Our target is eukaryotic translation initiation factor 5A, a protein that helps the ribosome through hard-to-translate sequences. The site we are looking at is mostly beta strand, with hydrophobic side chains lying among several lysines.

Here is the target: MSDDEGQFAEGGAQVGSLTYPMQAGALKKGGYICINGRPCKVIDLSVSKTGKHGHAKVSIVALDIFTGNKMEDQAPSTHNVEVPFVKTATYSVLDIQEDREDPSKPAHLSLMDDEGETRDNLDMPPNAELAGQIKEQFDAGKDVLVVVVSAMGIDQILSFKNAAER

And here is our starting binder, a nanobody: ELQLVESGGGLVQAGGSLTVSCAASGDNLIGYIVGWSRQAPGKERELVAEILFLGVKNYADTVKGRFTISRDNAKNTLYLQMNSLKPEDTAMYYCAANEDPFSLDYDHWGQGTQVTVSG

Folding the sequences together gives this model.
Amino acid sequence: MSDDEGQFAEGGAQVGSLTYPMQAGALKKGGYICINGRPCKVIDLSVSKTGKHGHAKVSIVALDIFTGNKMEDQAPSTHNVEVPFVKTATYSVLDIQEDREDPSKPAHLSLMDDEGETRDNLDMPPNAELAGQIKEQFDAGKDVLVVVVSAMGIDQILSFKNAAER
Amino acid sequence: ELQLVESGGGLVQAGGSLTVSCAASGDNLIGYIVGWSRQAPGKERELVAEILFLGVKNYADTVKGRFTISRDNAKNTLYLQMNSLKPEDTAMYYCAANEDPFSLDYDHWGQGTQVTVSG
Repeated sequence: MSDDEGQFAEGGAQVGSLTYPMQAGALKKGGYICINGRPCKVIDLSVSKTGKHGHAKVSIVALDIFTGNKMEDQAPSTHNVEVPFVKTATYSVLDIQEDREDPSKPAHLSLMDDEGETRDNLDMPPNAELAGQIKEQFDAGKDVLVVVVSAMGIDQILSFKNAAER
Repeated sequence: ELQLVESGGGLVQAGGSLTVSCAASGDNLIGYIVGWSRQAPGKERELVAEILFLGVKNYADTVKGRFTISRDNAKNTLYLQMNSLKPEDTAMYYCAANEDPFSLDYDHWGQGTQVTVSG
């Protein structure tokens, strides 16, 4: 077995394998693209021909997957754009701990994956409505599952479910 | 498994308003992307409105300013408020959802509710 378990170097996980190139013409709605260094999901595409030889221009409308900000870009269909690797994982919420020393900081979560391994280093999402809903369900004694999305060195909870209500 | 049931369709005069609802059961919609699509006779189904991840709303150009999508997570229900209705809005309206907020498509659909705009 490999000593490193086949893992990248820690701390600099975004180096060397965080994105890959793709021709702009191969993008599809629902796919991903990096715009201004941000991982985005494509919500609209349009293609126009602008030359004698049918060289097409792709106009892209996308949303930053972590902030929801609208991002736009254009590229010739034959030019490469950068596409982020995007991973999702689902965890059970074991505990939610408020930061007593700085109430402006998000609460810390203790999470458990479906193999029983725990993760203690993730905060509540910055979206206040989502964070409030997770907290409300957890405090009501529900078995809460969160979906963590990872891209370009960012890990963030983007959705949740009540496992007990299924 | 998630099930979606639309209601609230009916006959309405041009210029009028109507709200259609989609009640979800079997799962909590709060992690889903959700939307409304419509299909008029002899036409392809078209997306009308959707709520994407982080609550971002997206509308078809043909309904912007007239239709409003919303959801009530406590009631597990999705709504479409339709104002200033036109005869061309006549269609079967379908509720849709996907558990994966980053999917290309919706994979859960209701049976639809008919909206007919006379005028």

We number sequentially along each chain, without an antibody scheme. The target's strands contribute Y32, K41, I43, L63, V149 and L158 through K161, among others, and a loop adds I65. Every structure and binding effect that follows is a computed prediction, not a measurement.

## Variant 1: F53W

Versus the starting nanobody, the F53W variant is predicted to be the stronger binder. In CDR2, phenylalanine rests against target K41, L63 and I65. Tryptophan keeps these contacts and adds a hydrogen bond to the backbone of I65. Its indole NH, a donor that phenylalanine lacks, probably explains the gain. This becomes our working design.

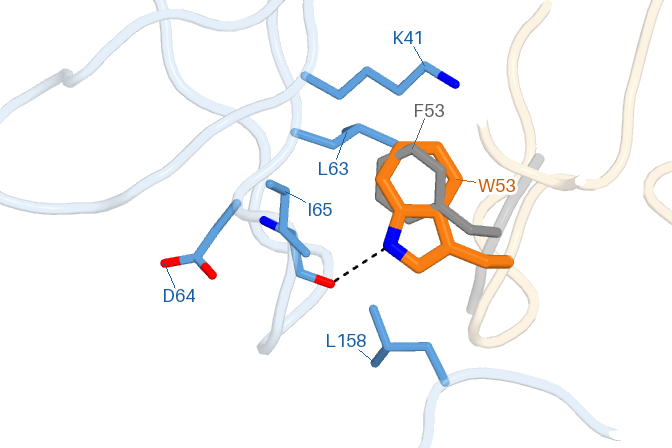
F53W beside target K41, L63 and I65, with the old side chain gray, the new one orange and target residues blue. Each close-up shows one of several predicted models, with close polar atoms joined by dashes; only those that persist from model to model count as bonds in the text.

## Variant 2: V56A, K57T, P101S

Together, V56A, K57T and P101S make the nanobody bind better in the prediction. In CDR2, valine sits against target L63 and G68, which the smaller alanine only grazes. T57 brushes target K70, where K57 has no lasting contact. In CDR3, position 101 trades a backbone hydrogen bond to target K41 for a hydrogen bond to target S159, and binder L104 picks up target I43. We cannot divide the credit here, and all three edits carry forward.

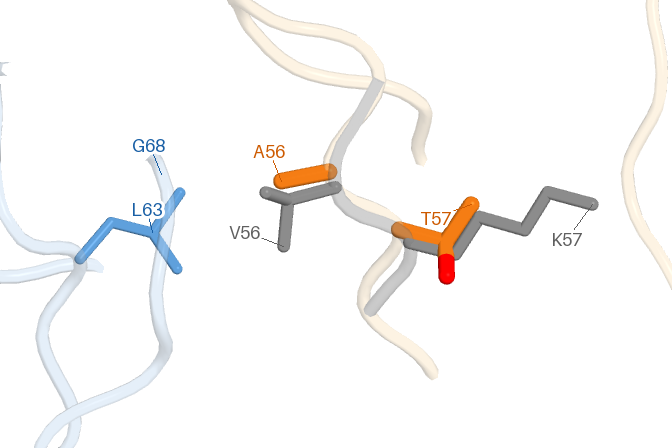
V56A and K57T near target L63 and G68.

## Variant 3: W53F

The modeled complex suggests that W53F greatly loosens binding versus the working design. Returning to phenylalanine gives up the hydrogen bond to the target's I65 backbone and the contact with L63. Over in CDR3, E99 stops packing against target K161, and S101 loses its bond to target S159. So tryptophan may help seat both loops.

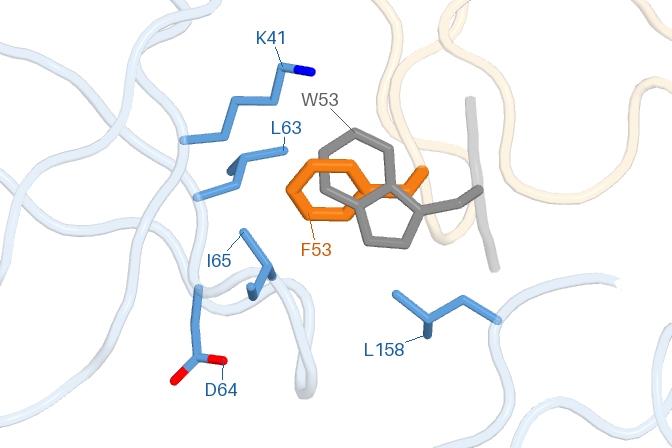
W53F among target K41, L63 and I65.

## Variant 4: G31M, L52W, S101H

A quick look at G31M, L52W and S101H: they seem to hurt predicted binding badly. In the working design, G31 skims target F160, L52 leans on target L63, and S101 hydrogen-bonds to target S159. Each replacement is bulkier, so crowding is plausible, but the variant cannot be placed reliably, leaving no new contacts to interpret.

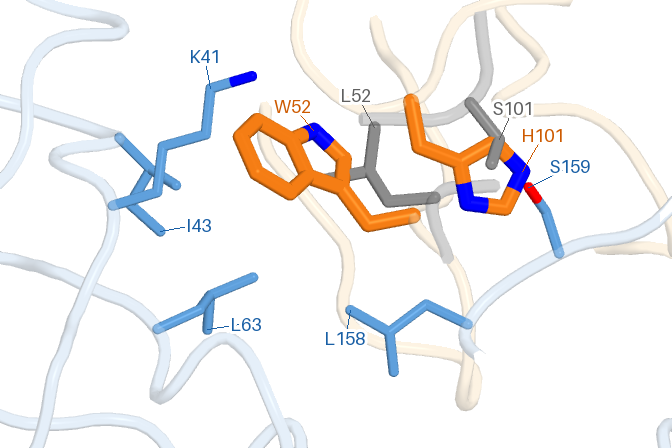
L52W and S101H with target I43, L63 and S159.

## Variant 5: A56V, S101N, F102Y

Versus the working design, the variant with A56V, S101N and F102Y is expected to be a far weaker binder. Valine regains packing against target L63 and G68, but N101 only brushes target S159, losing serine's hydrogen bond. At binder position 102, tyrosine keeps target K41, V149 and L158 while letting go of Y32, I65 and T88. Any of the edits could contribute.

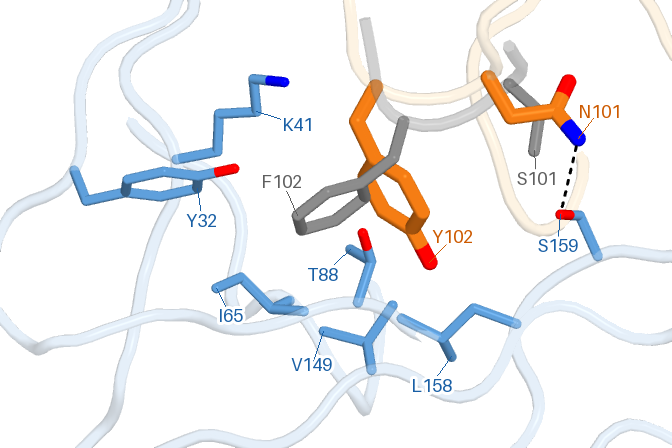
F102Y and S101N with target Y32, K41, I65 and S159.

## Variant 6: F102Y

On its own, F102Y is computed to make the nanobody bind worse. The backbone hydrogen bond to target K41 survives, but the ring again loses target Y32, I65 and T88. Tyrosine adds only a hydroxyl, which suggests that this largely hydrophobic pocket takes poorly to a polar tip. The drop is smaller than in variant 5, so the other edits probably add to the damage there.

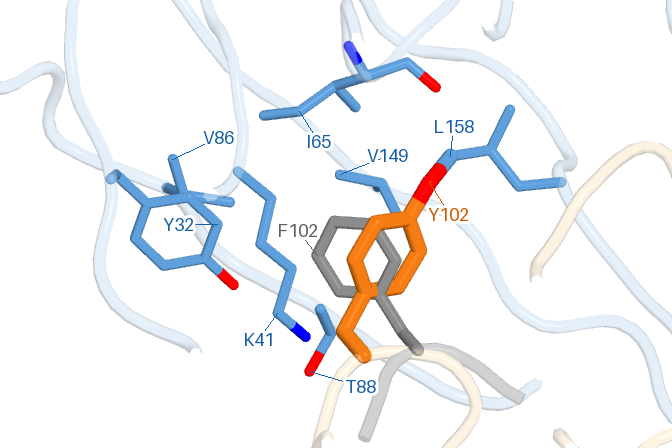
F102Y surrounded by target Y32, I65, T88 and V149.

## Variant 7: I30V

The model suggests that I30V leaves binding about where it is. This CDR1 residue lies against target F160 as either isoleucine or valine, so the extra carbon appears dispensable. With no clear gain, we keep isoleucine.

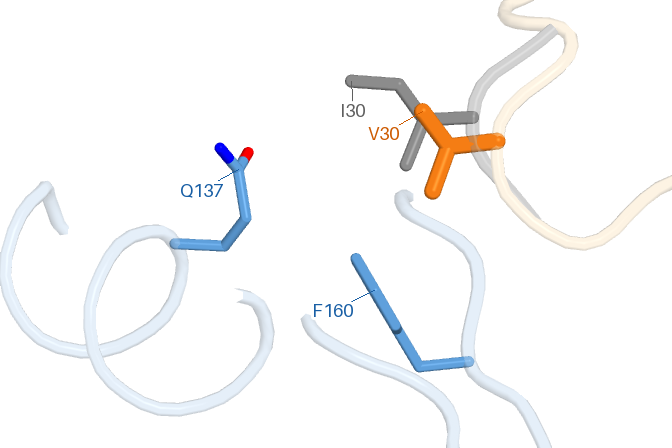
I30V next to target Q137 and F160.

## Variant 8: W53F, T57K, S101P

Now W53F, T57K and S101P: these seem to cost a great deal of predicted binding. They remove the binder side chains that hydrogen-bond to target I65 and S159, and the threonine that grazes target K70. No dependable pose emerges to show what replaces them. Notice that this is the starting sequence with only V56A, so alanine alone seems unable to account for our gains.

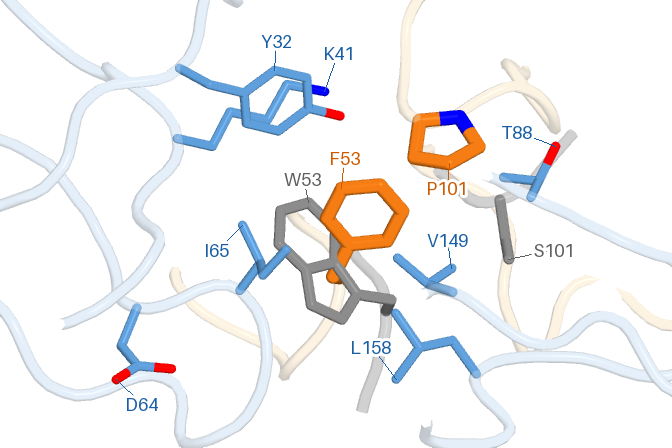
W53F and S101P with target K41, I65 and L158.

## Variant 9: W53E, A56F, S101H

Against the working design, the variant with W53E, A56F and S101H is predicted to be much the weaker binder. Glutamate puts a charge where tryptophan meets hydrophobic target L63 and I65. Phenylalanine adds bulk where alanine just reaches target L63 and G68, and histidine replaces the serine bonded to target S159. All are plausible problems, but the pose is too uncertain to single one out.

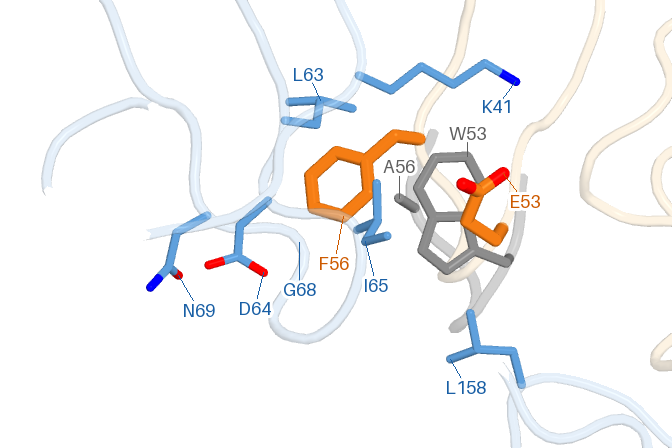
W53E and A56F near target L63, I65 and G68.

## Variant 10: E99D

With E99D, the nanobody is expected to bind much as before. In CDR3, glutamate packs against target K161 and forms a salt bridge with it. The shorter aspartate keeps the packing without the bridge, while binder I30 gains target Q133. Either the bridge is worth little or the new contact compensates. E99 stays.

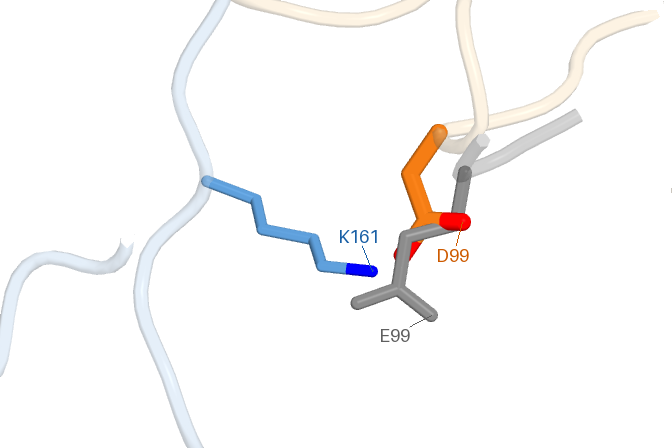
E99D beside target K161.

## Variant 11: F102H

The modeling suggests that F102H sharply loosens binding. Phenylalanine nestles among target Y32, K41, I65, T88, V149 and L158, whereas the histidine variant finds no convincing placement. Histidine is smaller and more polar, so, as with tyrosine, we can infer that simply having an aromatic ring is not enough.

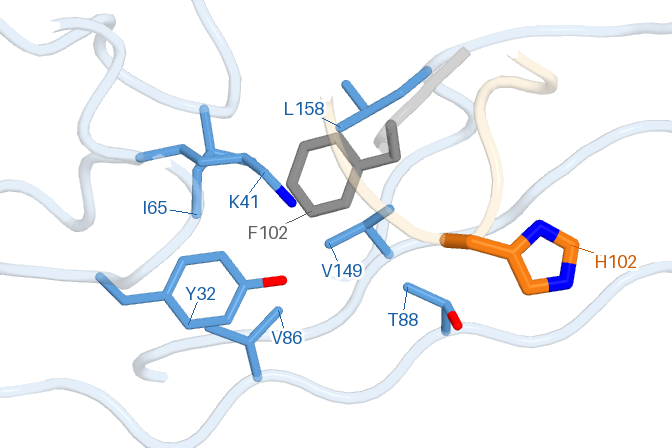
F102H, laid onto the working design's pose, among target Y32, I65, V149 and L158.

## Variant 12: F102W

A quick look at F102W: it seems roughly neutral for predicted binding. Tryptophan loses target Y32 and T88 but keeps K41, I65, V149 and L158, along with the backbone hydrogen bond to K41. Binder L52 also gains target I43. Unlike tyrosine, this broad, mostly nonpolar ring holds on to target I65, which may be why it is tolerated. The working design retains phenylalanine.

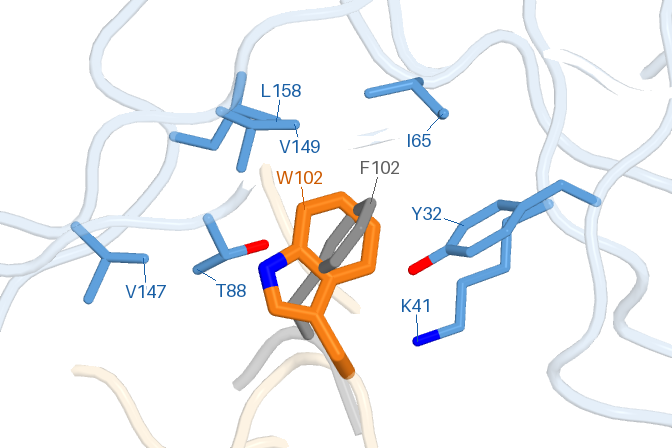
F102W among target K41, I65, V149 and L158.

## Variant 13: W53Y

Versus the working design, the W53Y variant is modeled as the weaker binder. Tyrosine keeps target L63 and I65 and reaches L158, but loses K41 and the hydrogen bond to the I65 backbone. Its hydroxyl can donate a hydrogen bond too, so tryptophan's advantage probably lies in its shape and where it holds its donor.

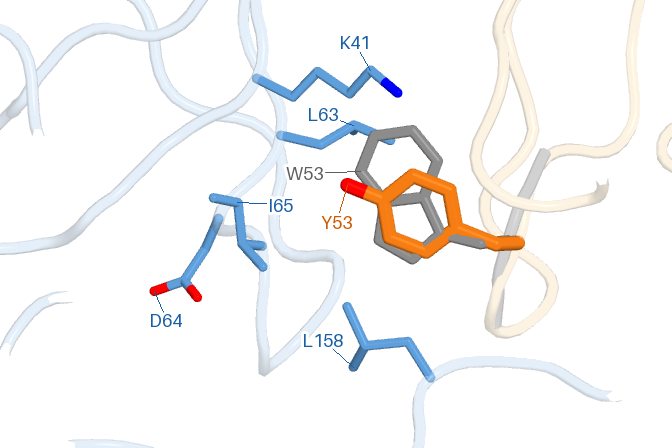
W53Y with target K41, L63, I65 and L158.

## Variant 14: G31V

G31V makes the nanobody bind worse, according to the prediction. In CDR1, glycine hardly reaches target F160, while valine presses against both F160 and K161. Meanwhile, binder E99 loses its packing on that same lysine. Valine may be competing with E99 for space, a reminder that added contact can carry a cost elsewhere.

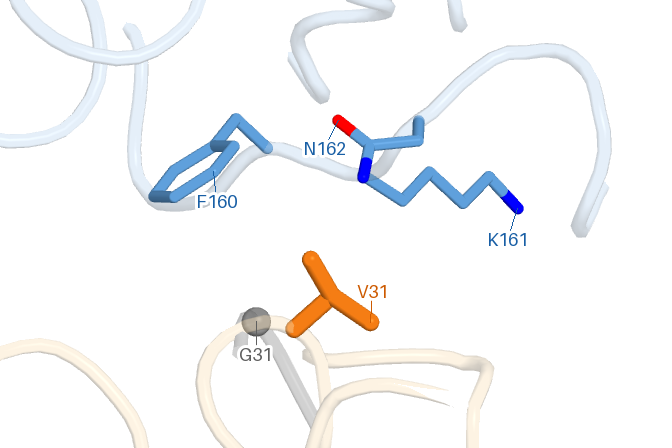
G31V beside target F160 and K161.

## Variant 15: A56V

The modeled complex suggests that A56V greatly loosens binding versus the working design. Alanine lightly touches target L63 and G68, but with valine the nanobody adopts a different pose, and this residue meets target K161. The result supports a role for alanine in variant 2's gain. Yet valine fits against target L63 and G68 in the starting design and in variant 5, so the contacts offer no simple explanation.

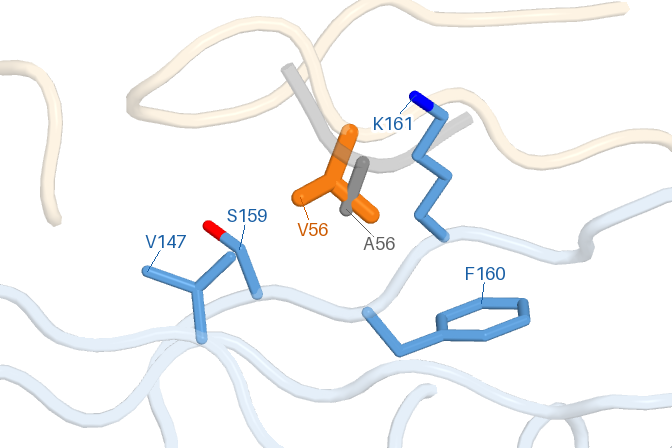
A56V, with the old binder laid onto the new pose, near target S159, F160 and K161.

## What this target wants

The best design overall is variant 2, carrying F53W, V56A, K57T and P101S. It is predicted to bind far better than the start, with moderate confidence in the modeled interface.

Here is its sequence: ELQLVESGGGLVQAGGSLTVSCAASGDNLIGYIVGWSRQAPGKERELVAEILWLGATNYADTVKGRFTISRDNAKNTLYLQMNSLKPEDTAMYYCAANEDSFSLDYDHWGQGTQVTVSG

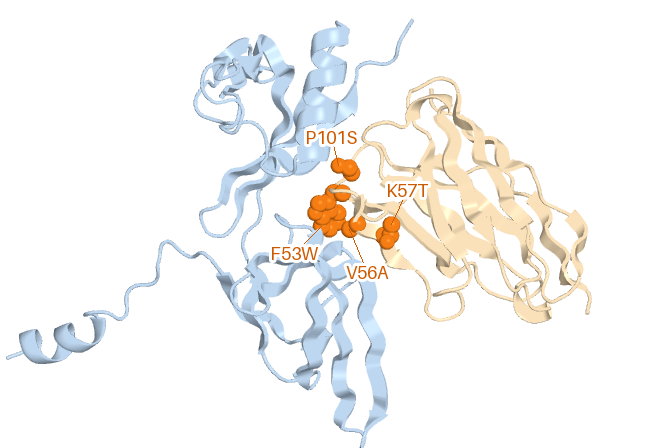
The whole final complex, with the target pale blue, the binder pale orange and side chains that differ from the start as orange spheres.

The predictions favor two aromatic anchors on the binder. At 53, they prefer tryptophan, which covers target K41, L63 and I65 and hydrogen-bonds to the I65 backbone. At 102, they prefer phenylalanine or tryptophan, reaching into the pocket around target I65, V149 and L158.

Around those anchors, they favor small binder residues: glycine at 31 and alanine at 56. Threonine at 57 and serine at 101 belong to the favored combination, though neither is tested alone. There is some freedom at 30, for isoleucine or valine, and at 99, for glutamate or aspartate.

Finally, the predictions steer us away from phenylalanine or tyrosine at 53, the more polar rings of tyrosine and histidine at 102, and added bulk at 31 or 56.